Researcher: The target is a DUF6950 family protein from Maritalea, possibly just one domain of it.
Its sequence is: MGTGIEFEWGRHDCAHHMAKAIRARHAEHPILHYLHEYEDEQSAKALLKRIGGLCTLLATHFEEISPLSARDGDIGVISAKGLEAGCVVRNGRAVGLAPFGEFILPVSRLTKAYRV
The starting design is a 93-residue minibinder: MSKSSPSKIKLFIEGEGEEVLISEEEFIELLRELLGGSRRRRRYARQALEFLKAKDNDDAELRIKNSDGEVYDITAENDGETIFIRIRKVKAQ

Modelled complex:
Amino acid sequence: MGTGIEFEWGRHDCAHHMAKAIRARHAEHPILHYLHEYEDEQSAKALLKRIGGLCTLLATHFEEISPLSARDGDIGVISAKGLEAGCVVRNGRAVGLAPFGEFILPVSRLTKAYRV
Amino acid sequence: MSKSSPSKIKLFIEGEGEEVLISEEEFIELLRELLGGSRRRRRYARQALEFLKAKDNDDAELRIKNSDGEVYDITAENDGETIFIRIRKVKAQ
């Protein structure tokens, strides 16, 4: 568990999980302002629908790279069954945060990756 | 829509002896209790089971922290009829 804080939409969720990695390299990156545009699960989903999805948002702000080139601190996305799950590369693996806890996958499972 | 029958679960908890055959609902209840026991945790436990059931996720790990701060790794393999779930306690880092 990388945080020790319980999952809570708008405060500690997959977006804040990714934001921590982004802040480590870009303290005031413009993408971080989206954290203020939602406060719960419903508004988070509405925001992503308005933007066109997580990959669309990330591609606007970061260079897309091959998942095989992803390194610690980069952002990854896993797309499955019409869902996009954002991850941080940590210790050579893709780590995401969901309500039930962390999920950990090989970086080869990333469908897209972005250089932070 | 009924795309698949409910799966049988063969659960192996390291250090707890033999595999146990349980239903999906029994596993969801076990996860709900592990996650903290609240009614909201049942929804999260169901989401975790659906993640583990996905054949694409047989190389995945879930890392779950219980109310006492103990960390567990959960992995699964799904052969289409049976979900084989292994739970292992993780050493503190």
Where does it sit?

Modeller: Binder strand 3 pairs with the target strand at E102 and I104, while binder helices 1 and 2 cover target F100 on the preceding loop. Target E6, E41, R93 and R109 form salt bridges. All structures and verdicts here are computed, with no experiment behind them.

Researcher: What does R41→Q/E61→P do?

Modeller: Binder R41 forms a salt bridge with target E6. Binder E61 forms one with target R93, and meets target I104 through both packing and backbone hydrogen bonding. This candidate is far inferior by the score, with no reliable placement. Proline lacks a backbone NH and probably disrupts strand pairing, though the lost charges may also matter.

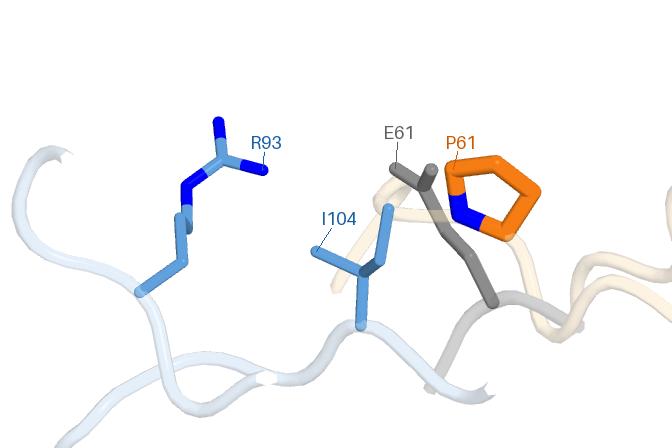
E61→P near target R93 and I104, with the old side chain gray, the new one orange and target residues blue. Throughout, dashed lines are the polar contacts of just the one model drawn; the text follows the consensus of the predictions, so the two can differ.

Researcher: And F51→A/E61→F?

Modeller: Binder F51 rests against target F100 and F103, and E61 is as before. The score rates this pair superior, making it the baseline. The binder shifts: A51 hydrogen-bonds through its backbone to target R109, and F61 keeps the strand pairing while touching target M1 and I104. Binder Q47 reaches target G82 and L83, and binder Y44 bonds to target E41. Less bulk at 51 and more nonpolar surface at 61 may allow better seating, but their effects are inseparable.

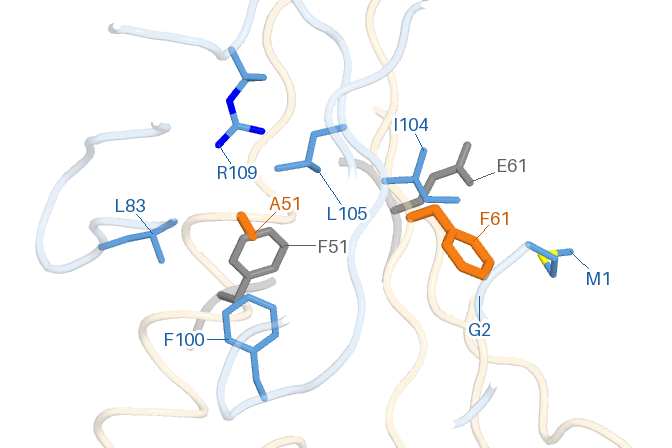
F51→A/E61→F with target M1, F100, I104 and R109.

Researcher: How about F61→A/R63→Q?

Modeller: Binder F61 covers target M1 and I104, while R63 bonds to the backbones of target G2 and E102. By the score, the result is far inferior. The strand pairing survives, but the packing at 61 and the G2 bond vanish, suggesting that backbone bonds need side-chain support.

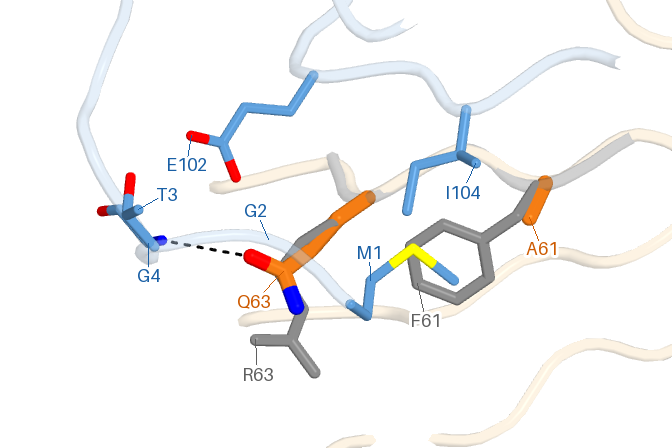
F61→A/R63→Q with target M1, G2, E102 and I104.

Researcher: What happens with E50→D?

Modeller: Binder E50 has a backbone hydrogen bond to target R109. Aspartate is inferior by the score. It forms a salt bridge with target K81 instead, while binder Q47 loses target G82 and L83. The shorter acid, also less suited to helices, may disturb how helix 2 sits.

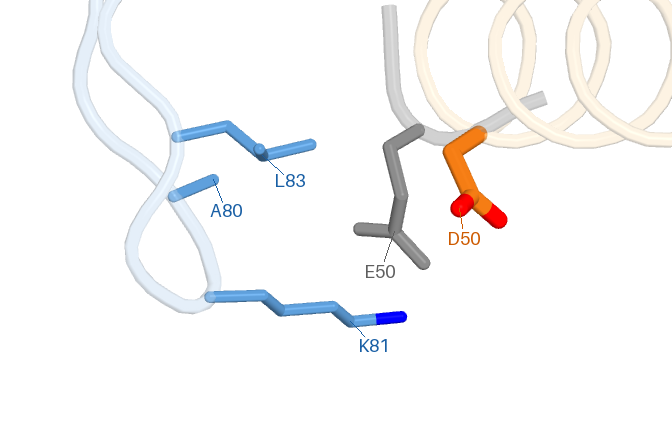
E50→D beside target A80, K81 and L83.

Researcher: What about A60→T/F61→H?

Modeller: Binder A60 grazes target I104 and L105, and F61 lies on target M1 and I104. The score places this candidate far below the baseline. T60 gains packing on target L105, but H61 no longer covers I104, and binder Q47 loses its bond to target G82. A more polar ring may suit isoleucine poorly, although threonine could share the blame.

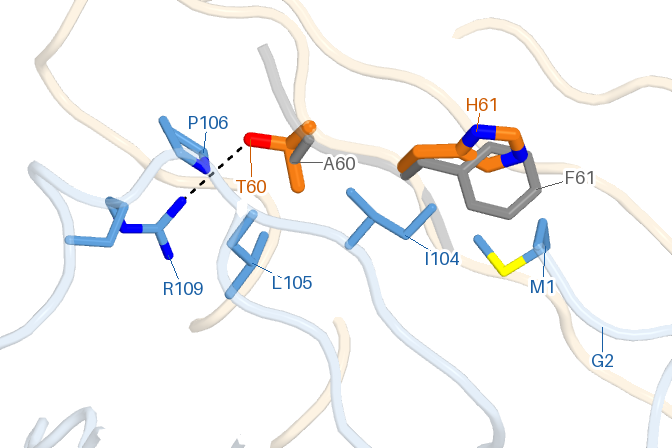
A60→T/F61→H with target M1, I104 and L105.

Researcher: And K65→V?

Modeller: Binder K65 hydrogen-bonds to the backbone of target G4. Valine proves superior by the score and is carried forward. It lies against target G4, I5 and E6, and binder S67 gains a backbone bond to E6. A compact, strand-favoring side chain probably fits this loop better than flexible lysine.

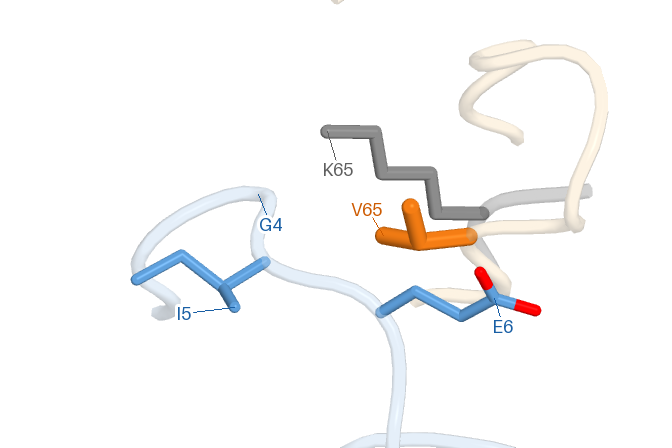
K65→V against target G4, I5 and E6.

Researcher: How does A48→G/L62→F fare?

Modeller: Binder A48 and L62 both contact target F100, and L62 also meets target G101. Together the changes are inferior by the score. F62 reaches target F100 and F103, but G48 hardly touches F100, and binder E50 loses its bond to target R109. Glycine may loosen the helix, or the ring may crowd the interface.

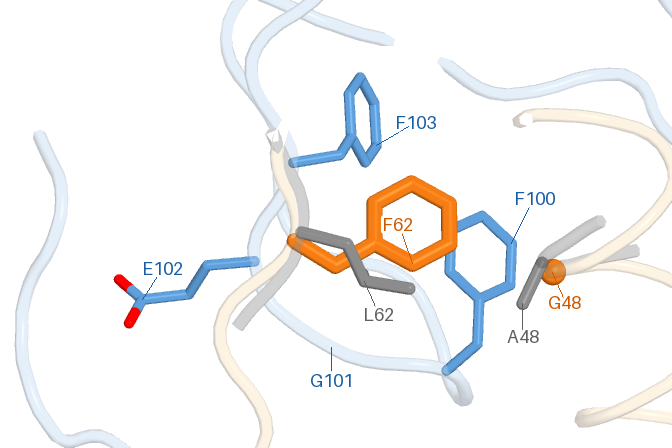
A48→G/L62→F around target F100, G101 and F103.

Researcher: What of E50→S/A51→G?

Modeller: Binder E50 and A51 both make backbone bonds to target R109, and A51 now touches target F100. This one scores as far inferior. G51 keeps only its bond, S50 has no lasting contact, and hydrogen bonds to target E6, E41 and G82 disappear. Two poorer helix formers side by side plausibly unsettle helix 2.

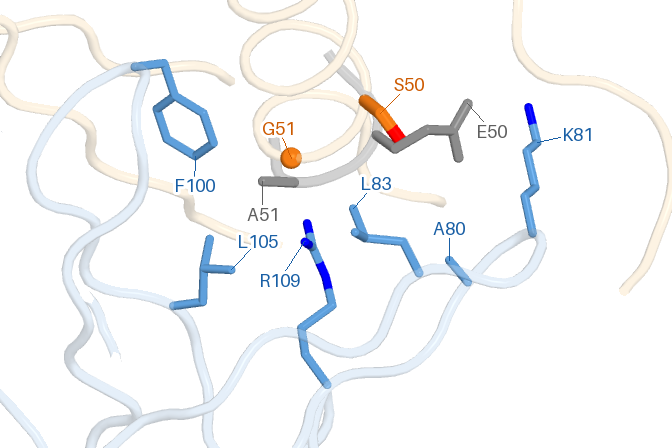
E50→S/A51→G near target L83, F100 and R109.

Researcher: Does S67→K matter?

Modeller: Binder S67, in a loop, bonds through its backbone to target E6. The score is about level, so serine stays. Lysine makes the same bond and no salt bridge, suggesting that the side chain matters little.

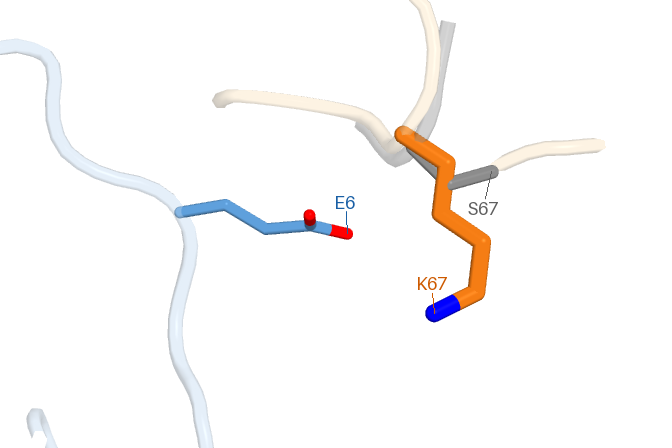
S67→K beside target E6.

Researcher: And Y44→W/L62→Y?

Modeller: Binder Y44 hydrogen-bonds to target E41 and leans on target P99, while L62 contacts target F100 and G101. The candidate comes out far inferior by the score. It has no dependable pose to inspect, so crowding by either larger side chain is only a guess.

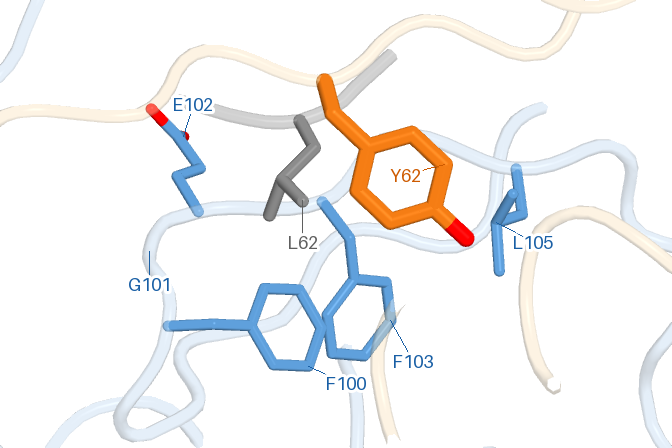
L62→Y near target F100, G101 and F103.

Researcher: What does D56→M/D58→Y give?

Modeller: Binder D56 brushes target S108, and D58 sits against target P106. By the score, the pair is far inferior. M56 finds no steady partner and Y58 still meets P106, while binder Q47 and A51 lose contacts with target G82 and F100, respectively. Removing two acids near positively charged target R109 may be costly.

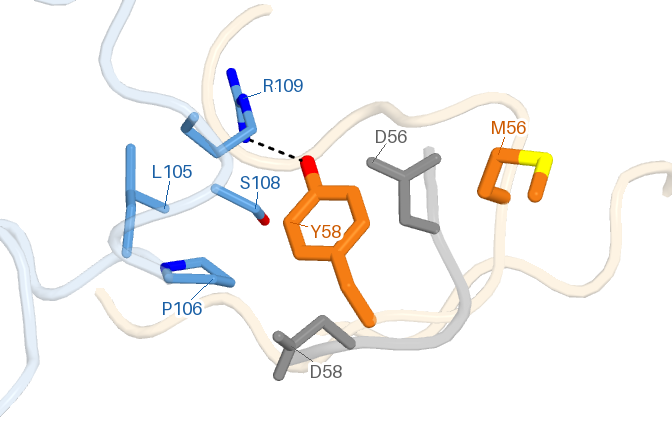
D56→M/D58→Y with target P106, S108 and R109.

Researcher: How about A54→V/L62→I?

Modeller: Binder A54 only skims target R109, and L62 lies on target F100 and G101. The score finds this candidate superior, and it becomes the baseline. V54 remains marginal, I62 contacts target F100 and F103, and binder A51 gains target L105. Isoleucine favors strands and may nestle better against the two rings, though valine's share is unknown.

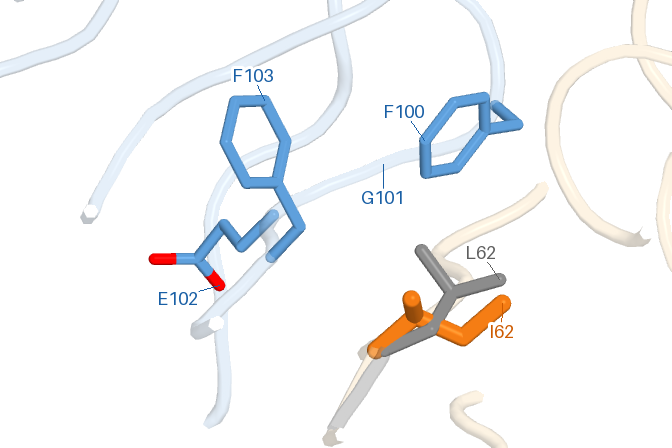
L62→I against target F100 and F103.

Researcher: What about R63→Q/V90→R?

Modeller: Binder R63 pairs backbones with target E102, while V90 has no regular target contact. The score hardly moves, and the baseline stands. Q63 keeps the pairing, touches target G2 and bonds to the backbones of target T3 and G4. R90 stays uninvolved. Glutamine seems tolerated here, which points to F61→A as the likelier cause of the earlier F61→A/R63→Q drop.

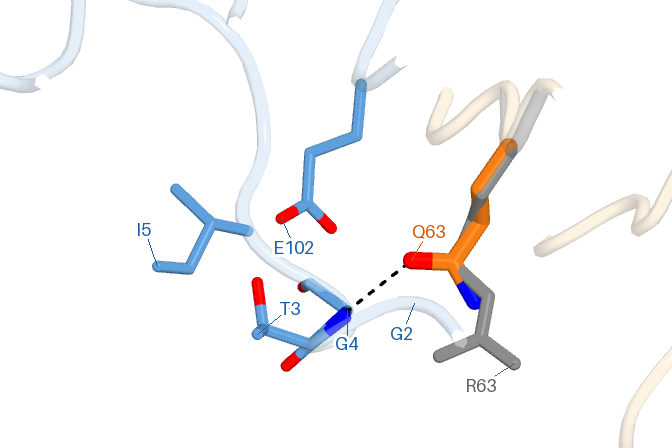
R63→Q with target G2, T3, G4 and E102.

Researcher: And I62→W/Q93→L?

Modeller: Binder I62 sits on target F100 and F103, and binder Q93 makes no consistent contact. This is far inferior by the score. W62 keeps both partners, adds target G101 and bonds to the F100 backbone, yet binder R43 loses target E41 and binder E50 loses target L83. Since L93 still has no partner, tryptophan's bulk probably displaces helix 2.

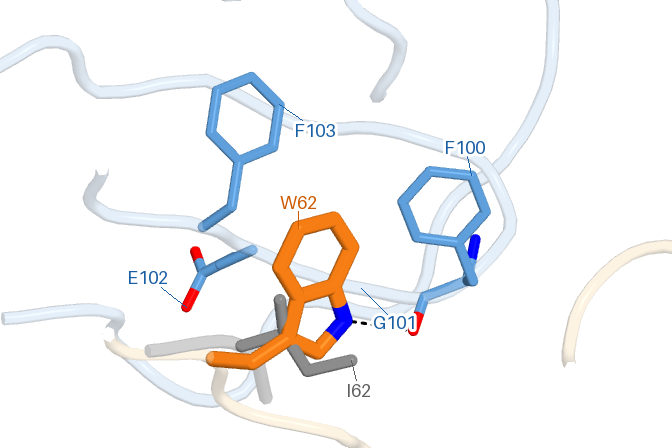
I62→W among target F100, G101 and F103.

Researcher: How does L35→Q/Q47→E compare?

Modeller: Binder L35 and Q47 both touch target F100, and Q47 also contacts target L83 and bonds to the target's G82 backbone. The two designs score roughly alike, so neither change is kept. Both new residues still meet F100, but E47 loses G82 and L83, while binder E50 moves from L83 to G82. Those Q47 contacts appear dispensable here.

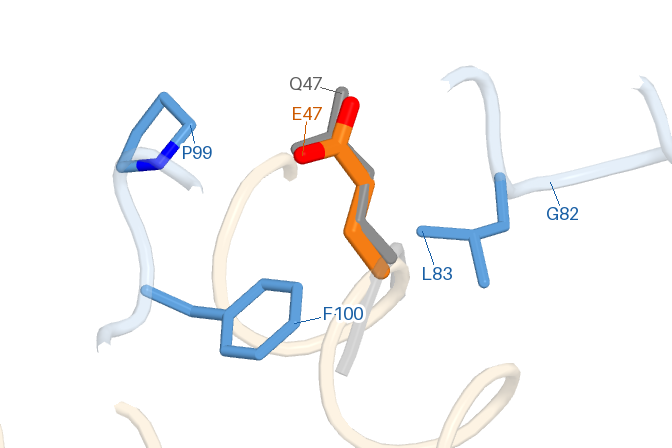
Q47→E near target G82, L83 and F100.

Researcher: What does I64→T do?

Modeller: Binder I64 makes only glancing contact with target F100. The score shows no real difference, and isoleucine remains. Threonine hydrogen-bonds to the F100 backbone, but binder L35 loses F100 and binder I62 loses target F103. Gain and losses may cancel.

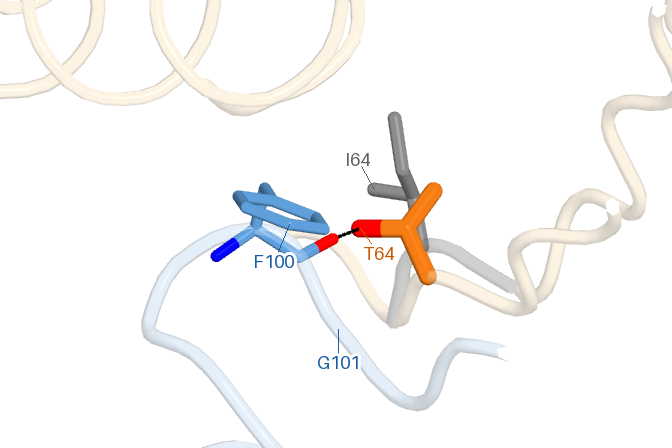
I64→T beside target F100 and G101.

Researcher: And Y44→L/A48→T?

Modeller: Binder Y44 bonds to target E41 and covers target P99 and F100, while A48 also touches F100. By the score it is about a tie, leaving the baseline in place. L44 and T48 preserve that packing, and binder Q47 leaves F100 for target A80 and K81. Both binder 43 and 44 lose their links to E41, so the packing seems more important.

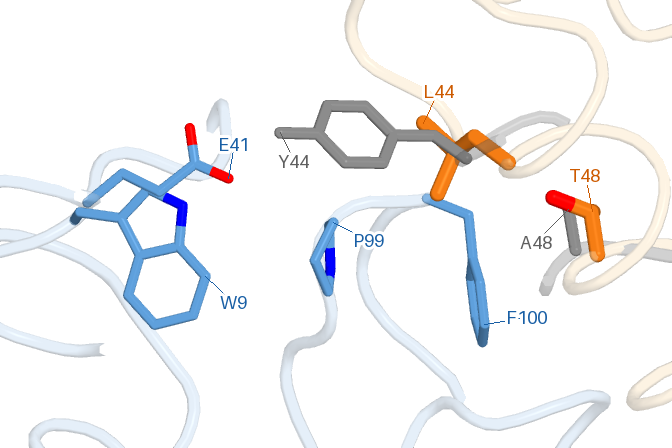
Y44→L/A48→T with target E41, P99 and F100.

Researcher: What about D59→S?

Modeller: Binder D59 lightly touches target P106. Serine is about equal by the score and is not adopted. It adds a backbone bond to target R93, apparently of little value at this edge.

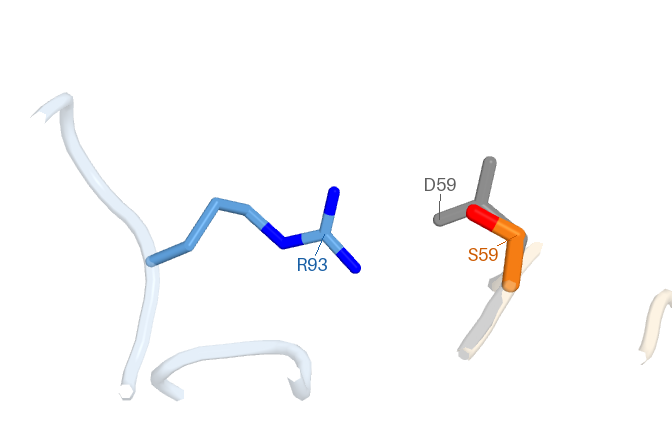
D59→S beside target R93.

Researcher: How about L35→I/R43→H?

Modeller: Binder L35 contacts target F100, and R43 forms a salt bridge with target E41 while lying near the like charge of target K45. The score is essentially unchanged. I35 keeps F100, H43 just grazes target G82, and binder R39 gains contacts with target E6 and F7, including a salt bridge to E6. That gain, or relief from K45, may offset the lost bridge.

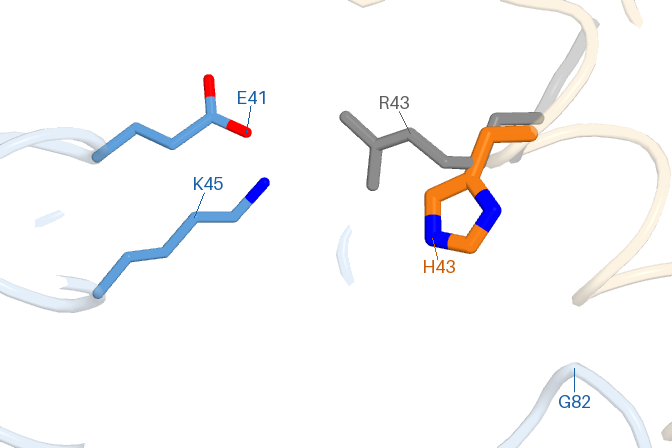
R43→H near target E41, K45 and G82.

Researcher: Which design is best overall?

Modeller: The one carrying F51→A/A54→V/E61→F/L62→I/K65→V. It is far superior to the start by the score, and its interface is confidently predicted.
Its sequence is: MSKSSPSKIKLFIEGEGEEVLISEEEFIELLRELLGGSRRRRRYARQALEALKVKDNDDAFIRIVNSDGEVYDITAENDGETIFIRIRKVKAQ

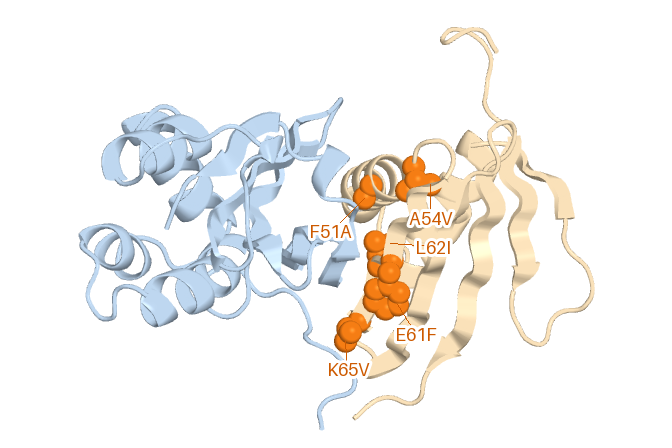
The final complex, with the target pale blue, the binder pale orange and side chains that differ from the start as orange spheres.

Researcher: So what does this target want from a binder?

Modeller: The predictions favor a strand paired with target E102 and I104, supported by well-fitted nonpolar side chains. On the binder, that means phenylalanine at 61 over target I104, isoleucine at 62 against target F100 and F103, and valine at 65 along target G4 to E6. Only the valine's benefit is isolated.

They also favor keeping target F100 surrounded by binder 35, 44, 47 and 48, where several side chains serve, with alanine at binder 51 near target L105 and R109. Glutamate at binder 50 is preferred to aspartate, and the acids at binder 56 and 58 look worth keeping. Polar contacts to target E41 and the side chains at binder 59, 63 and 67 appear more adaptable.

The choices to avoid, all seen only in paired changes, are proline, alanine or histidine at binder 61, aromatic rings at binder 62, and glycine at binder 48 or 51. An extra hydrogen bond or salt bridge does not ensure stronger predicted binding when the packing around it suffers.